Side-chain recognition between a minibinder and a bacterial SRPBCC domain-containing protein

The starting design was a helical minibinder of 92 residues, set against an SRPBCC domain-containing protein from bacteria.

Target sequence: MKNSHRNSALKIVRKFDVAPEKVFDAFTKPEAMRVWWTSDTEFDIDLKVGGQWTITREENDMTLTMTGEYLEVDPPHRLKYTIAMPQFSPNSDVIMIDIKPDRKGCVVTFVQTGKDIAAELHELPEGAVSESEKGWQQGFDLMAAAWKNKQE

Starting design: SVEYIAEILLKLKQDEGLHELVREQLRISFPDHFEFLAEAQKELVKNADDFIERFRGEPKSPFDSFLKFILLAVANKIREAYDEVQRQLAAQ

Predicted complex (target, then binder):
């Protein structure tokens, strides 16, 4: 019997009114990523299996870095990569994004697994929403808002 | 608490001797992660005002949300080492 209040992975399912390619681009192309990774963020992306991605933000005298390696790249349907902040954690989590067509839009399944997200979810009070989920959901909301404005 | 963590970071910024005692306590308390935690302590203390503001604020992006969680987890390990150092000093 699974422990229903203790999850080891973060899963988010979202439906969008855009083609799968738009969502895939939002995770992989710097100009589309800037829409939801807010201002003052630098991107360095080598989009291929074994390629590295790096997102950097400068804050005063400090450089904050989030980085990883692409494990699967199958546009426009699937992306899998590692994610870490090596300045502050020795661990890497894994992000899997599955994008399926749905009518004129798509359904996106986002899954984050690994030691960092598992530890965060273990520390949560029952019923609470993790900081990681809040951040990813905010990113998805920003994507949707941007696409809605350009659609008309 | 975030306020207790803030007090500790500011004290470590102002007192190099205490900073070193806490750093060496990390070796005893968390031997498997010592080098990582020692470097993280250095960064948290160097930029204490910015990290304290972040601990108190609402996240603005996925980057900020993930960072806040990780930084608080690291800061709590530093607090554990600090508390042990304080117990040792009080036993004098």
């Amino acid at each position: 019997m699974k422990n229903s209040h203790r999850n080891s992975a973060l899963k988010i399912v979202r439906k969008f009114d855009v083609a799968p390619e738009k969502v895939f681009d939002a995770f992989t192309k710097p100009e589309a990523m800037r829409v939801w990774w807010t201002s003052d963020t630098e991107f360095d992306i080598d989009l291929k299996v074994g390629g590295q991605w790096t997102i950097t933000r400068e804050e005063n005298d400090m450089t904050l870095t989030m980085t990883g390696e692409y494990l699967e790249v199958d546009p426009p349907h699937r992306l899998k990569y590692t994610i870490a902040m090596p300045q502050f954690s020795p661990n890497s989590d894994v992000i899997m994004i599955d994008i399926k067509p749905d009518r004129k839009g798509c359904v996106v399944t986002f899954v984050q697994t690994g030691k960092d997200i598992a530890a965060e979810l273990h520390e949560l009070p029952e019923g609470a929403v993790s900081e990681s989920e809040k951040g990813w959901q905010q990113g998805f909301d920003l994507m949707a808002a941007a696409w809605k404005n350009k659609q008309e | 608490s975030v306020e207790y963590i803030a007090e500790i970071l500011l004290k470590l910024k102002q007192d190099e001797g205490l900073h070193e005692l806490v750093r060496e306590q990390l070796r005893i308390s968390f031997p498997d992660h010592f080098e990582f935690l020692a470097e993280a302590q250095k960064e948290l203390v160097k930029n204490a005002d910015d990290f304290i503001e972040r601990f108190r604020g609402e996240p603005k992006s996925p980057f900020d949300s993930f960072l806040k969680f990780i930084l608080l987890a690291v800061a709590n390990k530093i607090r554990e080492a600090y508390d042990e150092v304080q117990r040792q000093l009080a036993a004098q």

Every complex described here was modeled, and every outcome is a prediction drawn from those models rather than a measurement.

The binder engaged the target through helices 3 and 4. At the start of helix 4, Pro62 and Phe63 sat in a largely hydrophobic site that included target Trp36, Trp37, Ile55, Met66 and Trp136, while binder Ser61 and Asp64 held target Arg57. Helix 3 ran from the target's Gln87–Pro90 loop past its Met62 to its Glu59. Both helices touched target Phe88.

1. The first candidate combined F36M in helix 3 with F66I in helix 4 and was predicted to bind better than the start. Met36 covered the same target loop as the phenylalanine had. Ile66 kept target Met66 but exchanged Met85 for Trp136, and binder Ala40 gained contact with target Phe88. Smaller aliphatic groups may have let the helices settle more closely, although neither mutation can be credited alone. This became the baseline.

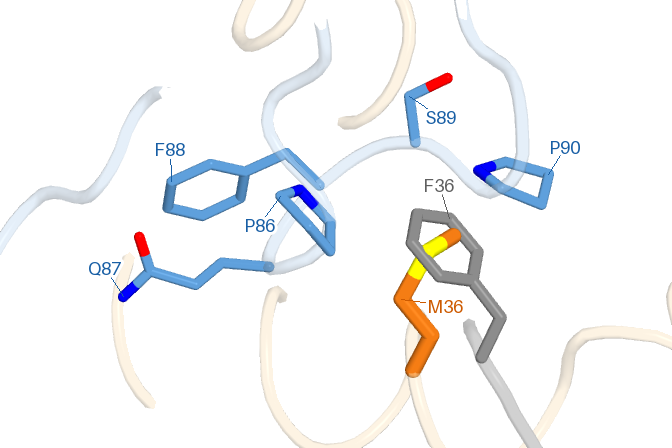
F36M beside target Pro86 to Pro90, with the old side chain in gray, the new one in orange and target residues in blue. Dashes in these pictures mark polar contacts in a single prediction; only those that persist from model to model count as bonds in the text.

2. E43L, in helix 3, outperformed the baseline in silico by a wide margin. Glutamate had touched only target Met62, whereas leucine bridged Met62 and Phe88. A carboxylate is costly to desolvate beside such nonpolar groups, so a hydrocarbon probably suited the patch much better. The mutation was carried forward.

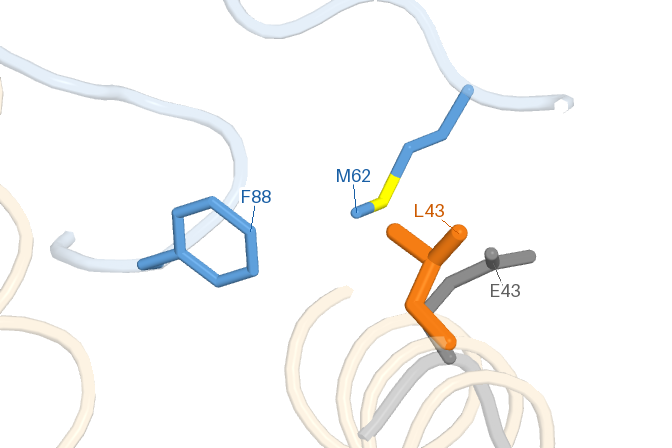
E43L with target Met62 and Phe88.

3. Together, Q14N in helix 1 and H33I in a loop were predicted to be strongly deleterious and were dropped. Position 14 made no lasting contact in either form. His33 had rested on target Pro90, but isoleucine did not, and binder Met36 lost target Gln87, Ser89 and Pro90. A loosened hold on that loop is a plausible cause, though an indirect effect of Q14N cannot be excluded.

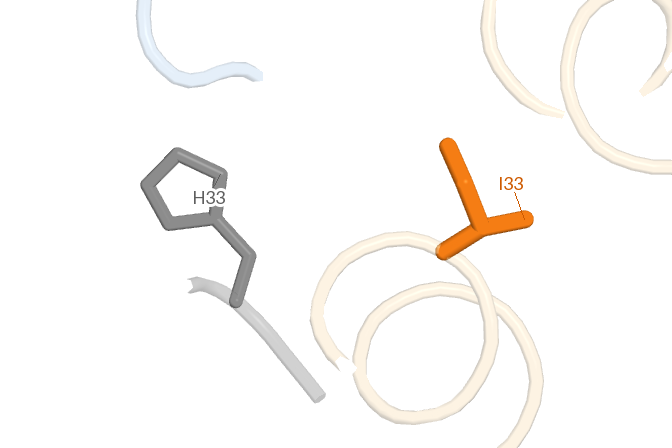
H33I, with the old binder laid onto the new pose and no target residue near enough to draw.

4. The candidate bearing N47T and F69M was predicted to bind worse and was set aside. On helix 3, Thr47 still met target Met62, but nearby Phe51 no longer did. On helix 4, Met69 kept target Glu120 and traded Ala119 for Asp116 and Ile117. The cost could have come from thinner packing around target Met62 or from replacing a rigid ring with a flexible chain.

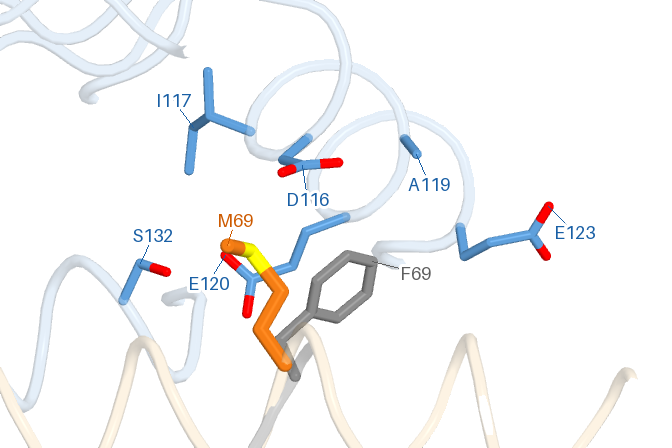
F69M among target Asp116, Ile117, Ala119 and Glu120.

5. R54K in helix 3, paired with D64E in helix 4, underperformed in silico, so the baseline stood. Both salt bridges survived, Lys54 to target Glu59 and Glu64 to target Arg57, and two close approaches between like charges disappeared. The contacts therefore did not explain the loss.

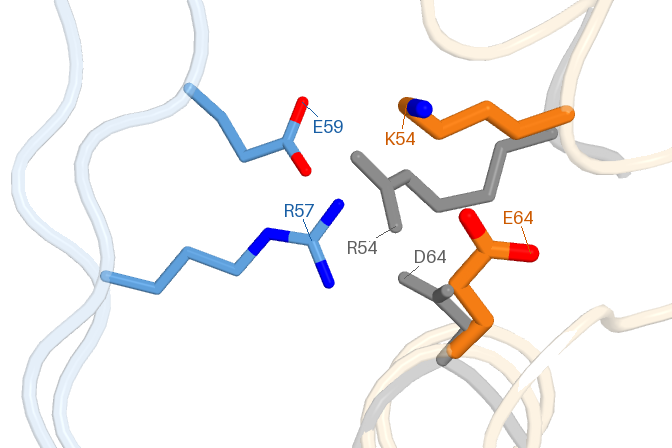
R54K and D64E opposite target Arg57 and Glu59.

6. With K60H in the loop before helix 4 and S65T within that helix, the design was predicted to bind far worse. His60, like the lysine, only grazed the target. Ser65 had skimmed target Glu131 and Gly135, whereas threonine pressed on Ser132 and Gly135, and binder Pro62 lost its contact with that glycine. The added methyl group may have wedged the helices apart, but its effect was not isolated. Neither mutation was kept.

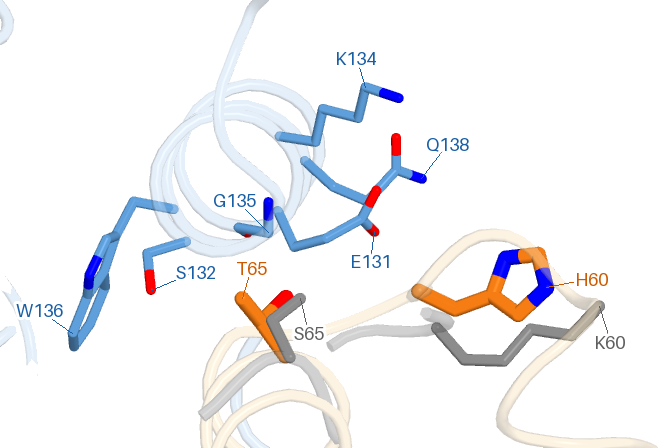
S65T and K60H near target Glu131, Ser132, Gly135 and Gln138.

7. S65R alone was predicted to be deleterious and was discarded. Arginine lay along the target helix and formed a salt bridge with its Glu131, but also approached its positively charged Lys134. Binder Phe63 and Leu67 lost target Leu64 and Phe88, respectively. The new ion pair apparently did not repay the repulsion and disturbed packing.

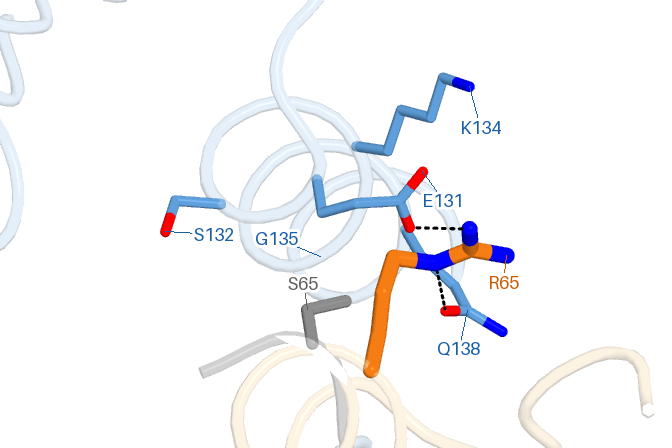
S65R with target Glu131, Lys134 and Gly135.

8. The loop mutation H33W underperformed the baseline in silico. The indole reached target Ser89 as well as Pro90, which histidine had already touched, but binder Leu67 parted from target Phe88. Bulk at the rim may have disturbed more central packing. His33 was retained.

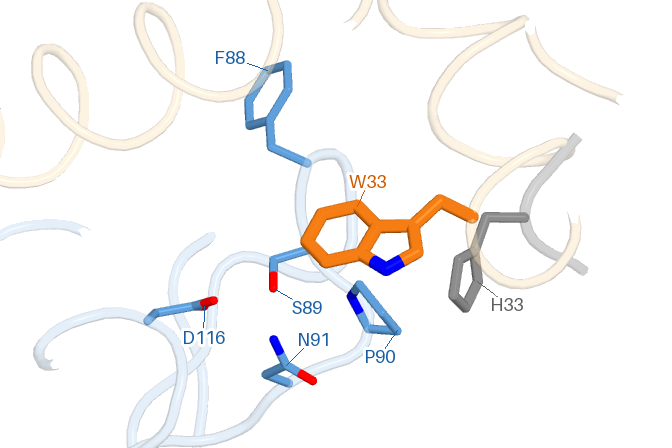
H33W beside target Phe88, Ser89, Pro90 and Asn91.

9. I70L, in helix 4, was predicted to be beneficial and entered the baseline. Isoleucine had contacted target Met85 and Phe88, while leucine contacted Met85, Ser89 and Asp116. Binder Ile66 also shifted from target Trp136 to Met85. Because the two side chains are isomers, the gain probably reflected shape, with the branch now one carbon farther from the backbone.

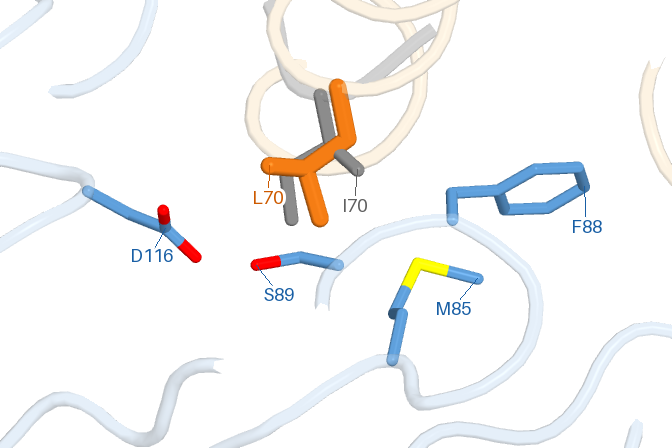
I70L among target Met85, Phe88, Ser89 and Asp116.

10. N47H, in helix 3, was predicted to be neutral and was not adopted. Histidine leaned on target Met62 as asparagine had, and no other contact changed.

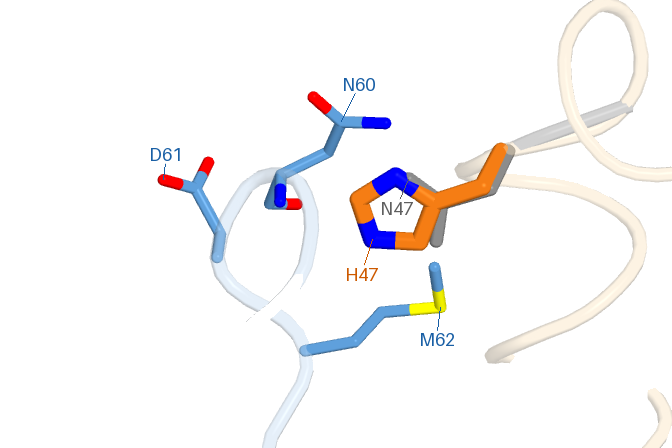
N47H near target Asn60, Asp61 and Met62.

11. A40L, also in helix 3, was predicted to bind much worse. Leucine still touched target Phe88, but three neighbors on the binder lost partners: Met36 left target Gln87, Leu43 left target Phe88, and Asn47 left target Met62. A methyl group seemed to fill the available space, so that a larger group propped the helix away. Ala40 stayed.

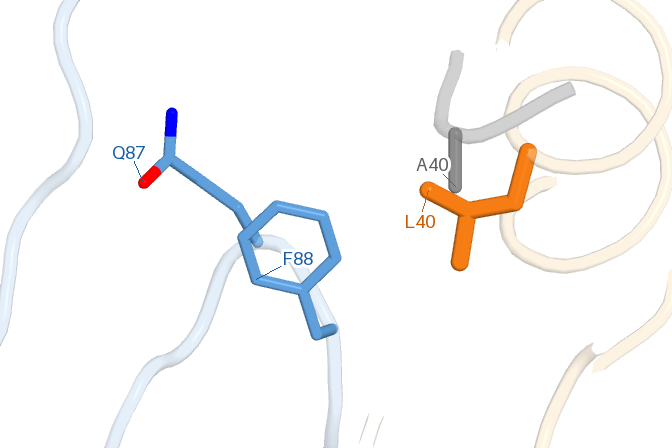
A40L against target Gln87 and Phe88.

12. In silico, K68R in helix 4 performed about as well as the baseline, which kept its lysine. Arginine preserved the salt bridge to target Glu131, though not the accompanying packing. Either cation appeared adequate.

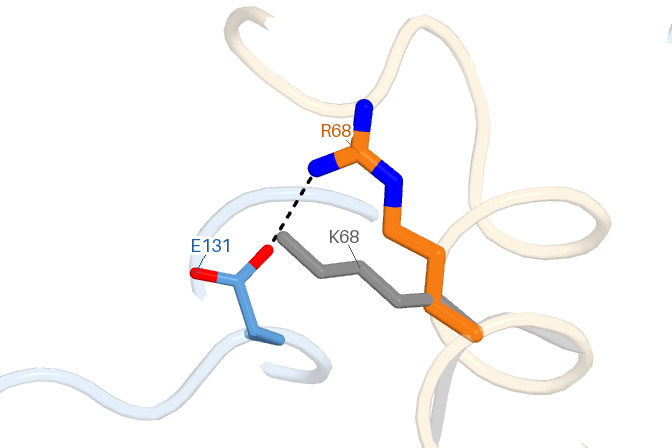
K68R opposite target Glu131.

13. S65G was predicted to bind better and was carried forward. In the baseline, the serine hydrogen-bonded to the target backbone at Glu131 and Gly135, whereas glycine only brushed that stretch. Meanwhile, binder Pro59 gained target Gly135 and binder Ile66 regained target Trp136. Glycine usually costs helix stability, but here it probably allowed a closer approach, a reading consistent with the threonine and arginine candidates.

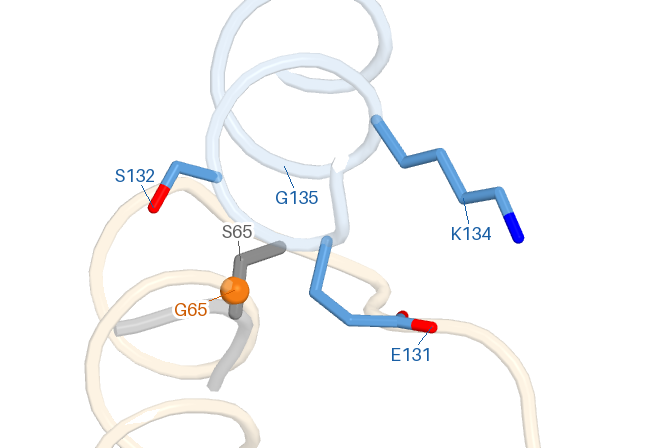
S65G facing target Glu131, Ser132, Lys134 and Gly135.

14. The combination of F51Y in helix 3 and L71M in helix 4 was predicted to be neutral and was not retained. Tyr51 maintained the contact with target Met62, and Met71 the one with target Phe88, although binder Leu43 lost that ring. Both mutations may have been tolerated, or their effects may have canceled.

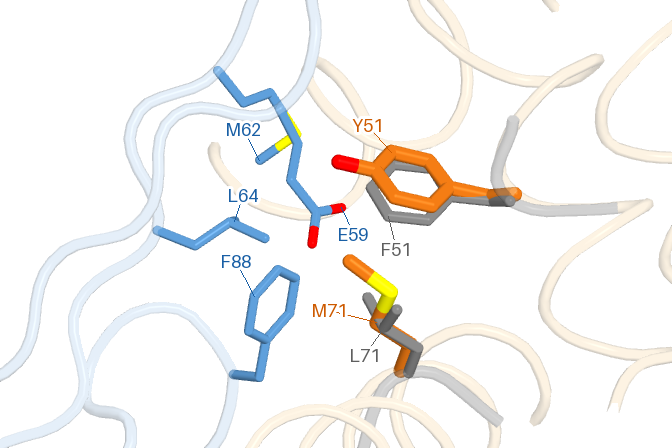
F51Y and L71M with target Glu59, Met62, Leu64 and Phe88.

15. D50F, in helix 3, left predicted binding about the same. Aspartate had scarcely reached target Asn60, while phenylalanine spread over Glu59, Asn60 and Met62. That edge of the target is largely polar and probably offered little reward for an aromatic ring. Asp50 remained.

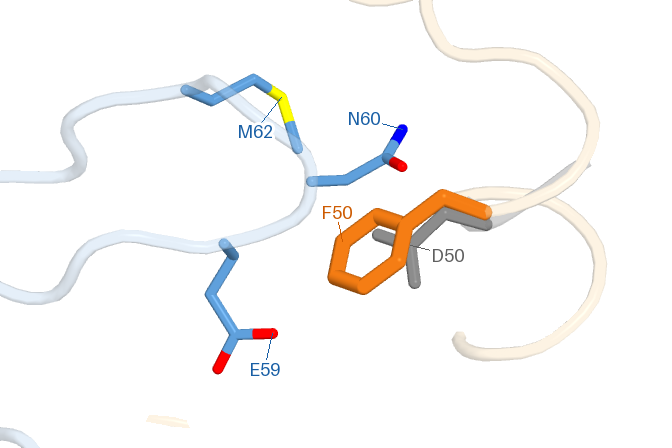
D50F beside target Glu59, Asn60 and Met62.

16. N47H combined with L71S outperformed the baseline in silico and replaced it. His47 touched target Asp61 in addition to Met62, and Ser71 stayed against target Phe88. Binder Phe51 gained that same ring, and binder Leu67 gained target Leu64. Since N47H had been neutral earlier, the smaller residue at 71 was the likelier cause, perhaps by easing the packing around target Phe88.

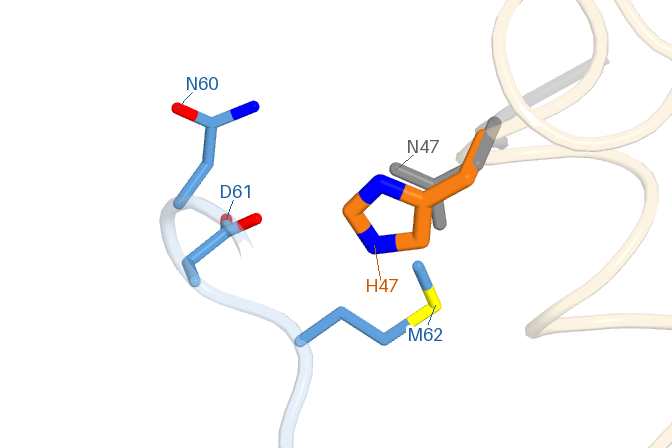
N47H with target Asn60, Asp61 and Met62.

17. The reversion H47N was predicted to be neutral, and the baseline kept His47. Asparagine held target Met62 but gave up Asp61, and binder Leu67 lost target Leu64. Neither lost contact seemed essential, and the result pointed to L71S as the source of the preceding gain.

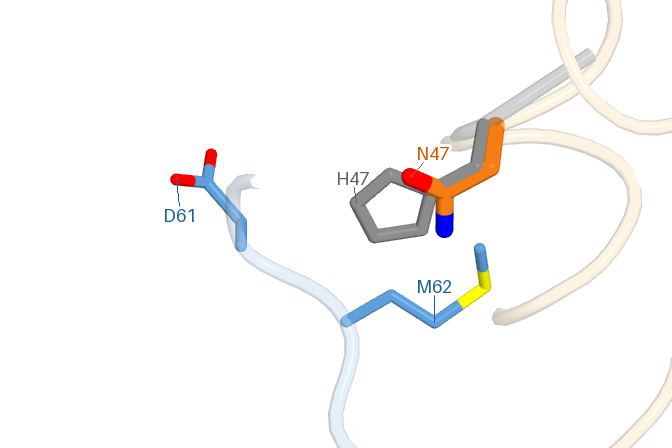
H47N next to target Asp61 and Met62.

The best design was candidate 16, which carried F36M, E43L, N47H, S65G, F66I, I70L and L71S. It was predicted to bind far better than the start, and its interface was modeled with confidence.

Final design: SVEYIAEILLKLKQDEGLHELVREQLRISFPDHFEMLAEAQKLLVKHADDFIERFRGEPKSPFDGILKFLSLAVANKIREAYDEVQRQLAAQ

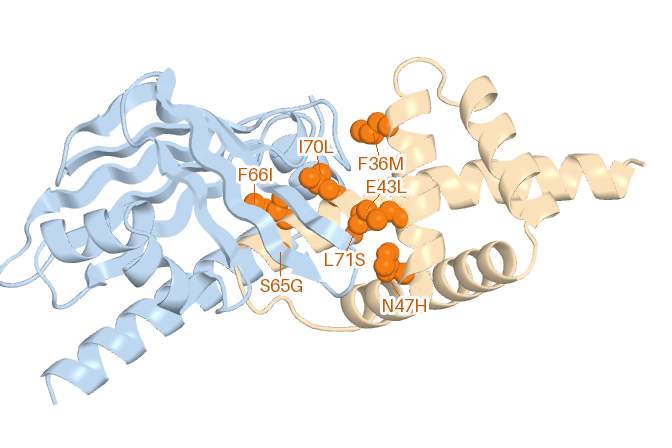
The whole final complex, with the target in pale blue, the binder in pale orange and side chains that differ from the start as orange spheres.

The predictions favored a binder that covers target Met62, Met85 and Phe88 with well-fitted nonpolar side chains. Leucine at binder position 43 was the clearest preference, followed by leucine at 70 and the pairing of Met36 with Ile66. Binder Pro62, Phe63 and Leu67 lay at the hydrophobic center but were never varied. At the polar margin, the models preferred binder Arg54 and Asp64 as a pair opposite target Glu59 and Arg57, and accepted lysine or arginine at 68 opposite target Glu131.

Small residues were favored at three binder positions: alanine at 40, glycine at 65 and serine at 71. The predictions argued against added bulk at 40 or 65 and gave no support to replacing binder His33, while extra contacts at 47 and 50 earned little. A new contact was generally a poor bargain when it cost neighboring residues their packing.